The target was a DUF1330 domain-containing protein from Novosphingobium, possibly a single domain of the full protein. Its binding site was largely helical and rich in alanine, with other nonpolar side chains and a few charged ones.

Target sequence: MTDTPKGYVVAEVDVHDAEGFAAYRAAVPAVIAQFGGRYVVRGGAITGVEGGAPTGRIVIVEFPSKAQAEAFVNSAEYAPVAAIRQRTSSSRLFVVEGVEG

The starting binder was a 121-residue nanobody: QVQLQESGGGLVQAGGSLRLSCAASGRTSGIAISGWYRQAPGKERELVATILRSGITAYADSVRGRFTIARDNAKNTVYLQMNSLNPEDTAVYYCNALVRIGSRREYEDYWGQGTQVTVSS

Backbone model:
């Protein structure tokens, strides 16, 4: 039996208020860590291949399971931090399950 | 409604220390994040430190190791202890609170009036 598949929070974030977004960037890593998450992509360079490259930053956070990623995004701890992101950016954010490992 | 009242700013020699205080009043039970920001002349306002309701803290790189944010829930007061000050820390310092105003992710920012910190060389 392999380990539980990882869960991933995937976000595309187009920041339109950099000053306000700084508060999100400062606060969210500790909340992510509290739920066992780790960054695997955090605004790294993007090469467009087809279909158009994202205009914003790409963030991917790996969690021990999809359930744990869902617990993070739905947590009372994340809610006010998420509100900062929503007010300072246009973003898409979703949770996806990784492969069986 | 939340009101924020700042104190503790002033003039200090390089290498010195100051402690800023931000007393909150009104509907303080809804405060989810408290923070300190600063704005030097001709610069954009920048984050200095935050503290979440859970006690999680975060700091700007420029102040890490020198500044400490702390909260006294009984007094509804947030502190910024500033040590090893240098002239680049000269700015107006603003207290901020992100307050829940509704269900789910409905929040509103409240700001203090600002307090001047001047660090002389």

Residues are numbered sequentially along each chain, not by an antibody scheme. All structures and outcomes were computed, and none was confirmed by experiment.

In the starting model, the binder's CDR1 and CDR3 gathered around target Pro80 and its helix, while CDR2 reached target Ala26, Ala30, Val31 and Val81. Framework Arg45 paired with target Glu19. Each substitution was made on the current lead, initially this starting design.

## Variant 1: D109E

With D109E in CDR3, the complex was predicted to hold about as well as before, and the current lead was kept. Binder Asp109 had formed a salt bridge with target Arg87. Glutamate kept the charge but, one methylene longer, only grazed that arginine. Binder Arg45 also stopped packing against target Glu19, yet neither loss carried an evident cost.

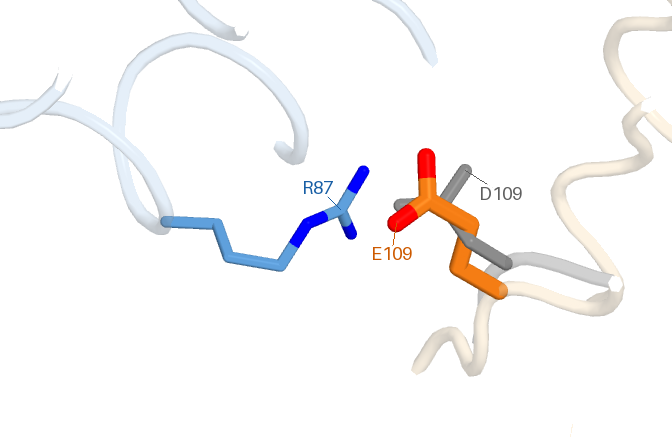
D109E beside target Arg87, with the old side chain in gray, the new one in orange and the target in blue. Dashes in these pictures mark polar contacts in a single prediction; only those that persist from model to model count as bonds in the text.

## Variant 2: D109L

The predicted binding outcome for D109L, compared with the current lead, was a loss, and the variant was dropped. Leucine had no charge to offer target Arg87 and hardly reached it. Binder Arg105 also lost its contacts with target Val73, Ala82 and Arg85, so the cost may have included a wider shift of CDR3.

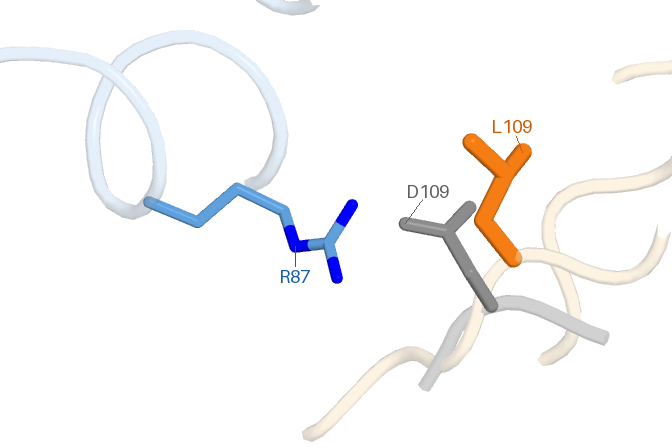
D109L beside target Arg87.

## Variant 3: Y107Q

Y107Q was predicted to render the binder far less potent at binding than the current lead, and was set aside. In CDR3, Tyr107 had rested against target Ala79, Pro80 and Ala83. The glutamine variant could not be placed reliably, so its contacts were unknown. A flexible polar amide was probably a poor substitute for a broad ring on this nonpolar patch.

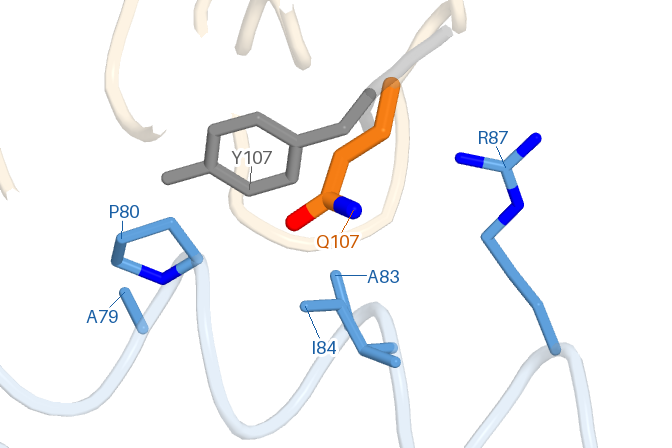
Y107Q laid onto the earlier design's pose, with target Ala79, Pro80, Ala83, Ile84 and Arg87.

## Variant 4: L98M

Owing to L98M in CDR3, the modelled complex strengthened, and this variant became the current lead. Binder Leu98 had packed against target Pro80 and Ile84. Methionine kept both and also reached Arg87, although binder Arg105 slipped off target Ala82. The longer, unbranched side chain may have followed the helix surface more easily.

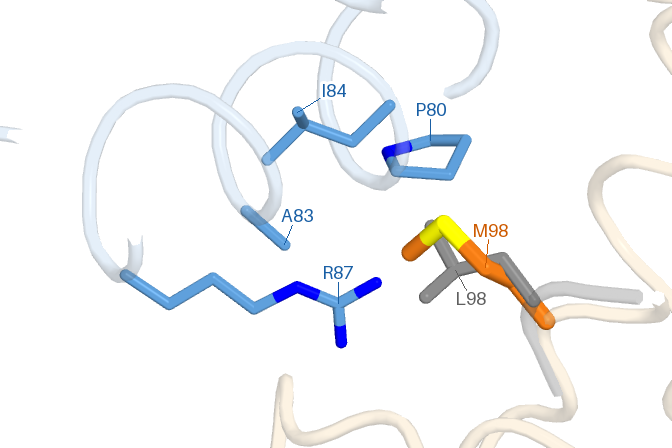
L98M with target Pro80, Ala83, Ile84 and Arg87.

## Variant 5: D109E

For D109E, now on the Met98 background, the computed binding outcome was a loss, so aspartate stayed. Glutamate again traded the salt bridge with target Arg87 for a marginal contact. Binder Tyr107 gained a backbone hydrogen bond to that arginine, while binder Ala58 left target Ala27. The same substitution had been neutral earlier, which suggested that the geometry around Arg87 mattered more once Met98 lay against it.

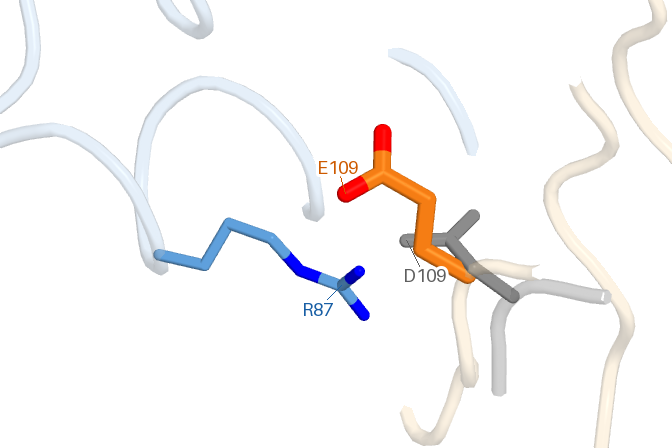
D109E next to target Arg87.

## Variant 6: D109S

D109S was expected to leave the binder less potent at binding than the current lead, and was not kept. Serine still formed a hydrogen bond to target Arg87, but the salt bridge was gone. A neutral hydroxyl apparently could not replace the attraction of a well-placed carboxylate.

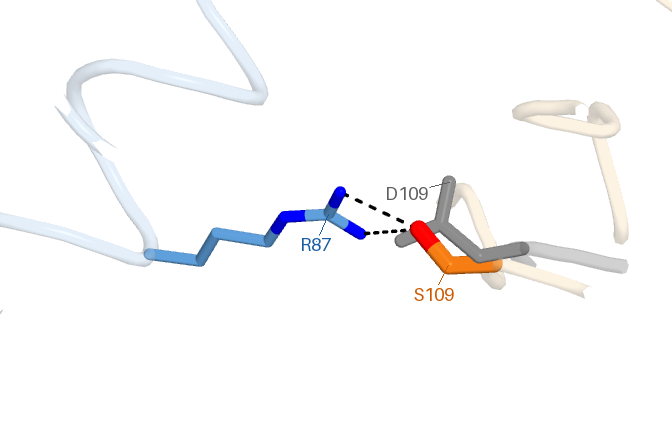
D109S next to target Arg87.

## Variant 7: I33L

With I33L in CDR1, the predicted complex grew stronger, and the current lead now carried both I33L and L98M. Either isomer packed against target Pro80. The gains appeared elsewhere, as binder Ile56 met target Gln34 and binder Arg105 returned to target Ala82. Moving the side-chain branch away from the backbone may have let the neighbouring loops settle more closely.

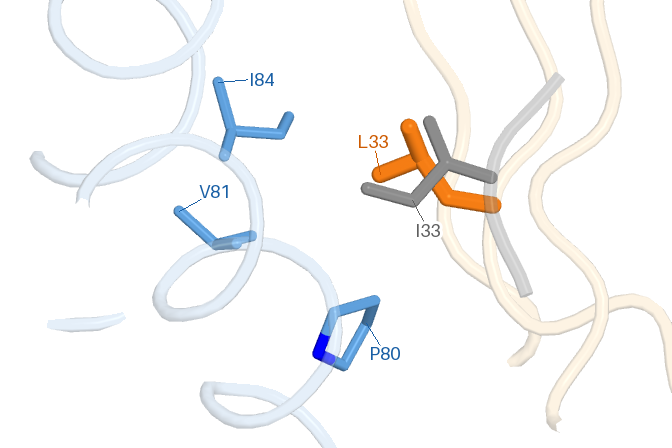
I33L with target Pro80, Val81 and Ile84.

## Variant 8: A58P

Against the current lead, the predicted binding outcome for A58P was a large loss, and alanine was retained. In CDR2, Ala58 had touched target Ala27. Proline touched Ala26 as well, but binder Ile56 came away from target Gln34. Proline restricts the backbone and removes its amide hydrogen, so distortion of CDR2 may have outweighed the added contact.

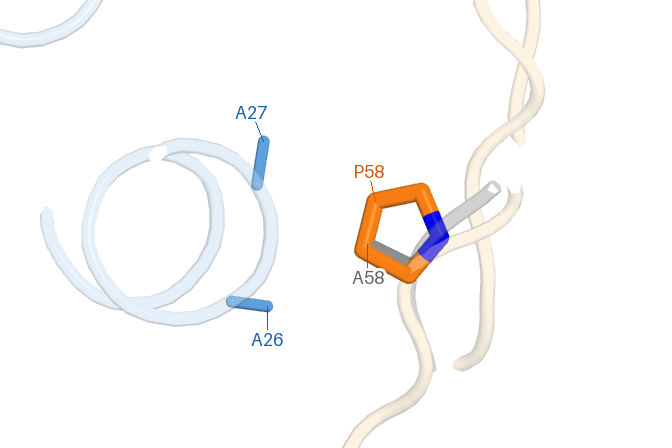
A58P with target Ala26 and Ala27.

## Variant 9: R105W

R105W in CDR3 left predicted binding about as potent as that of the current lead, which stayed in place. Arg105 had hydrogen-bonded to the backbone of target Val73 and packed against Ala79 and Ala82, while sitting near the like charge of target Arg85. Tryptophan kept the alanine contacts and added Gln86. Extra packing and relief from repulsion might have offset the lost hydrogen bond, or the position may simply have contributed little.

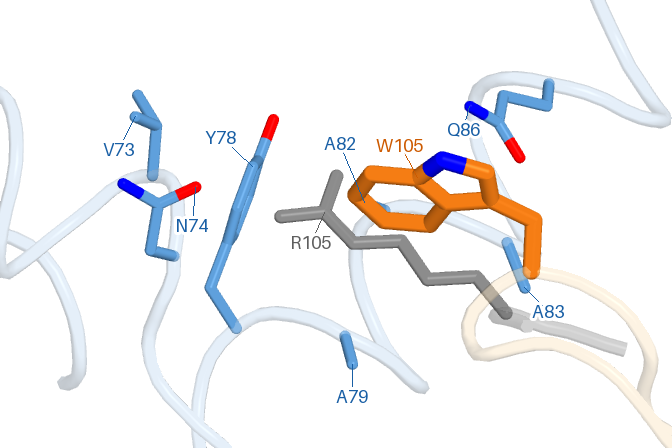
R105W among target residues including Val73, Ala79, Ala82 and Gln86.

## Variant 10: R104L

After R104L, the modelled complex held much as before, and the substitution was not carried forward. Neither arginine nor leucine made a lasting contact with the target from this CDR3 position, which probably explained why removing the charge mattered so little.

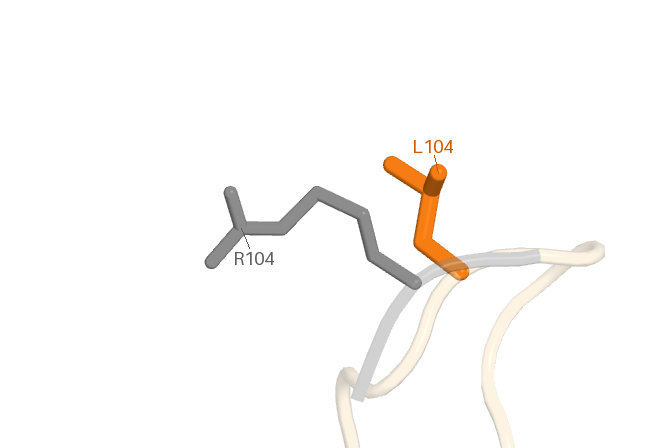
R104L, with no target residue close enough to be drawn.

## Variant 11: M98F

The computed binding outcome for M98F was a large loss relative to the current lead, so methionine stayed. In this background, binder Met98 lay against target Pro80 and Ile84. Phenylalanine added Ala83 and Arg87, but binder Ala58 lost target Ala27, and binder Arg105 lost target Val73 and Ala82. The rigid ring may have gained its local packing by pushing the rest of the binder out of position.

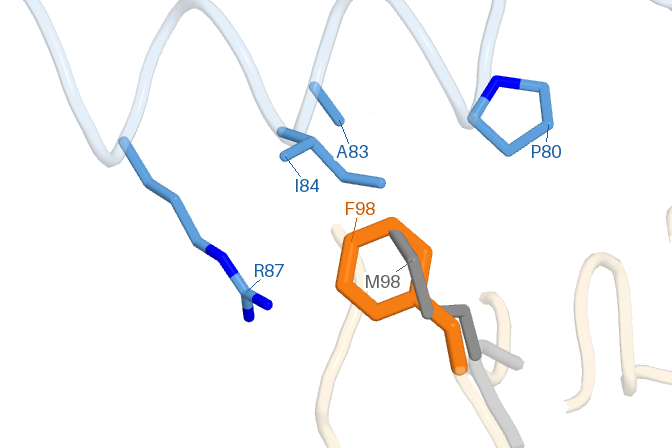
M98F with target Pro80, Ala83, Ile84 and Arg87.

## Variant 12: A32V

A32V in CDR1 was predicted to make binding far less potent than in the current lead, and was discarded. Valine contacted target Pro80 just as alanine had. However, binder Arg105 lost its hydrogen bond to target Val73 and its packing against Ala79 and Ala82. There was probably too little room beside Pro80 for a branched side chain, with the movement of CDR3 a symptom of the poorer fit.

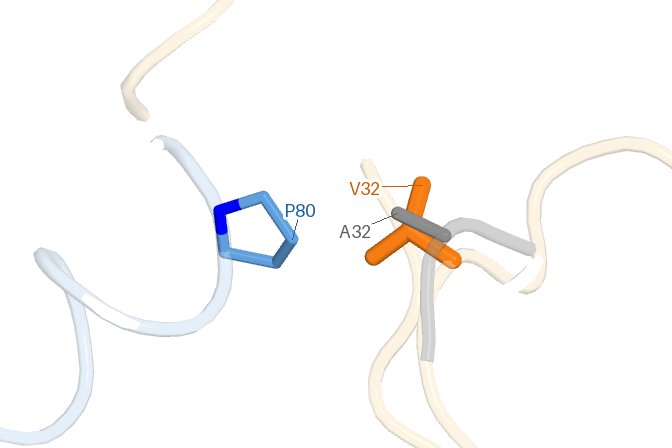
A32V beside target Pro80.

## Variant 13: T57K

With T57K in CDR2, the predicted strength of the complex stayed about the same, and the current lead was unchanged. Threonine and lysine each only brushed target Ala30. The added length and charge seemed to find neither a partner nor an obstacle.

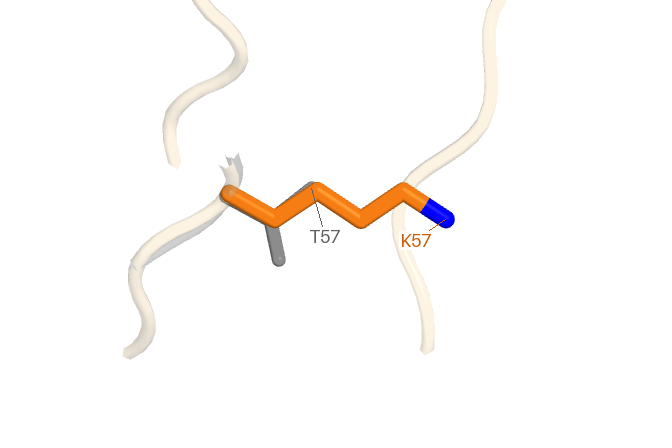
T57K, with no target residue near enough to show.

## Variant 14: T57A

The predicted binding outcome for T57A, set against the current lead, was a wash, and threonine was kept. Alanine made the same glancing contact with target Ala30. Together with the lysine result, this suggested that the side chain at binder position 57 did little for the interface.

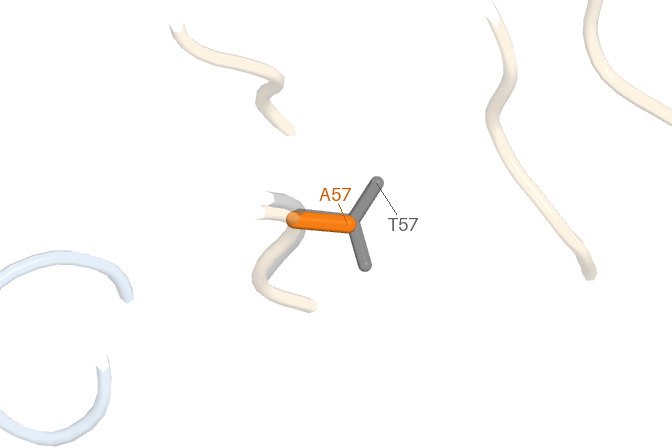
T57A, with no target residue within drawing range.

## Variant 15: Y107R

Y107R was expected to render the binder much less potent at binding than the current lead, and was rejected. It removed the ring that had covered target Ala79, Pro80 and Ala83, and no dependable binding arrangement emerged. Arginine is large but flexible and charged, so size alone did not appear to satisfy this patch.

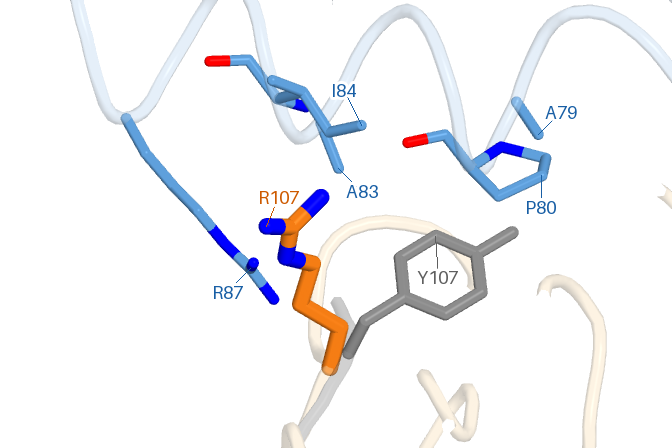
Y107R superimposed on the earlier design's pose, with target Ala79, Pro80, Ala83, Ile84 and Arg87.

## Variant 16: I56W

Owing to I56W in CDR2, the modelled complex weakened sharply, and isoleucine was retained. Binder Ile56 had nestled among target Ala30, Val31, Gln34 and Glu77. Tryptophan kept Ala30 and Gln34, even forming a hydrogen bond to the latter, but lost Val31 and Glu77. The indole was probably too bulky to sit where isoleucine had bridged these two stretches of the target.

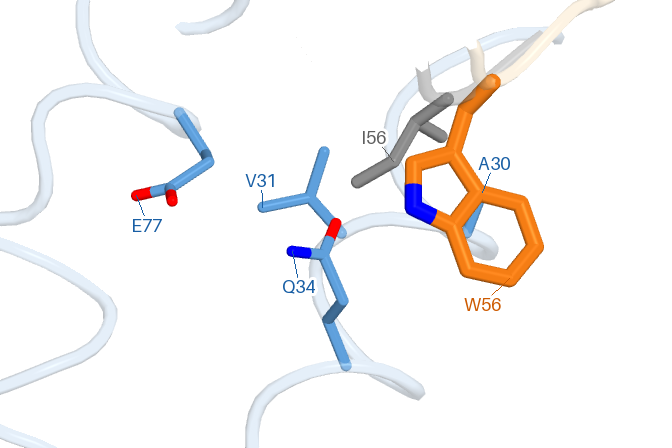
I56W with target Ala30, Val31, Gln34 and Glu77.

## Variant 17: Y59L

For Y59L in CDR2, the computed binding outcome was about even with the current lead, which was kept. Tyr59 had only skimmed target Ala26, and leucine made no persistent contact. Unlike binder Tyr107, this tyrosine seemed to have little packing to lose.

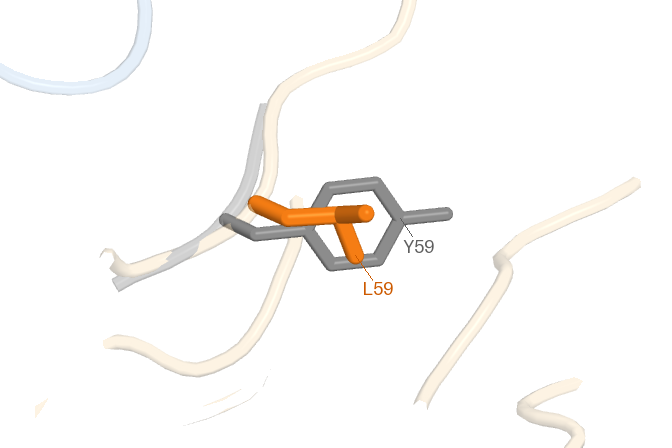
Y59L, with no target residue close enough to appear.

## Variant 18: Y107N

Y107N made predicted binding far less potent than that of the current lead, and was not adopted. Tyrosine had spanned target Ala79, Pro80 and Ala83, whereas the placement of the asparagine variant was too uncertain to assign contacts. As with glutamine and arginine, loss of the aromatic surface was the likeliest cause.

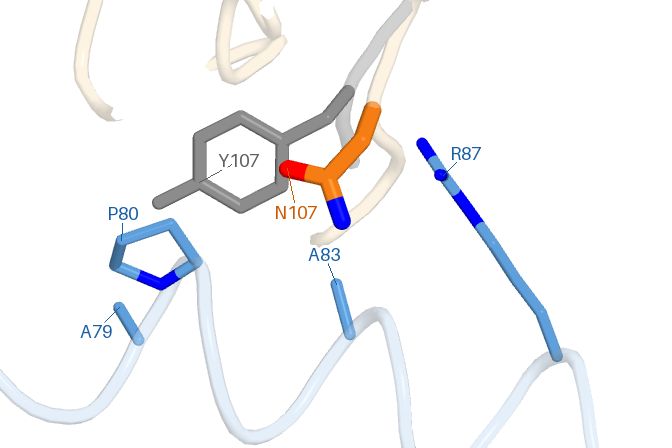
Y107N laid onto the earlier design's pose, with target Ala79, Pro80, Ala83 and Arg87.

## Variant 19: R105G

Following R105G, the complex was predicted to remain about as strong as before, and the current lead stood. Glycine made no stable target contact, giving up the hydrogen bond to Val73 and the packing against Ala79 and Ala82, but also removing the charge near target Arg85. With both tryptophan and glycine tolerated, binder Arg105 appeared to add little net benefit despite its contacts.

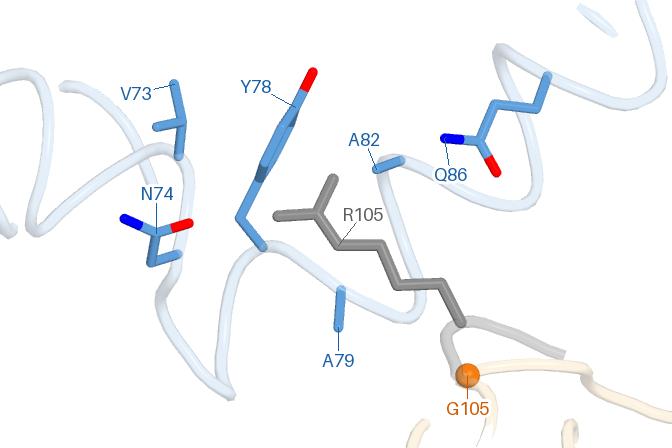
R105G among target residues including Val73, Ala79, Ala82 and Gln86.

## The resulting design

The best design overall was variant 7, which combined I33L with L98M. Its predicted binding was far better than that of the starting nanobody, and its interface was modelled with moderate confidence.

Final sequence: QVQLQESGGGLVQAGGSLRLSCAASGRTSGIALSGWYRQAPGKERELVATILRSGITAYADSVRGRFTIARDNAKNTVYLQMNSLNPEDTAVYYCNAMVRIGSRREYEDYWGQGTQVTVSS

Beyond the CDR contacts, framework Leu47 packed against target Ala23, and framework Glu44 lay against target Glu19 despite their like charges. Neither binder position was varied.

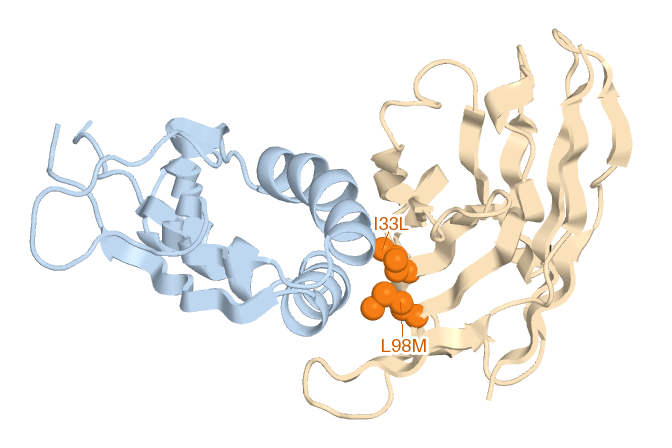
The whole final complex, with the target in pale blue, the binder in pale orange and the I33L and L98M side chains as orange spheres.

Overall, the predictions favored a closely fitted, nonpolar surface around target Pro80. On the binder, this meant a small alanine at 32, leucine at 33, flexible methionine at 98 and tyrosine at 107, although no other aromatic residue was tried there. Aspartate at 109 was the preferred partner for target Arg87. In CDR2, a medium-sized aliphatic residue at 56 and alanine at 58 suited the target surface from Ala27 to Gln34. Binder positions 57, 59, 104 and 105 tolerated the substitutions tried without benefiting from them.

The changes to avoid, by these predictions, were extra bulk at binder positions 32 and 56, a rigid ring at 98, proline at 58, an amide or arginine in place of Tyr107, and a neutral or longer side chain at 109. Added local contact did not ensure better predicted binding. The favored substitutions were modest changes of hydrophobic shape that left the rest of the interface largely seated.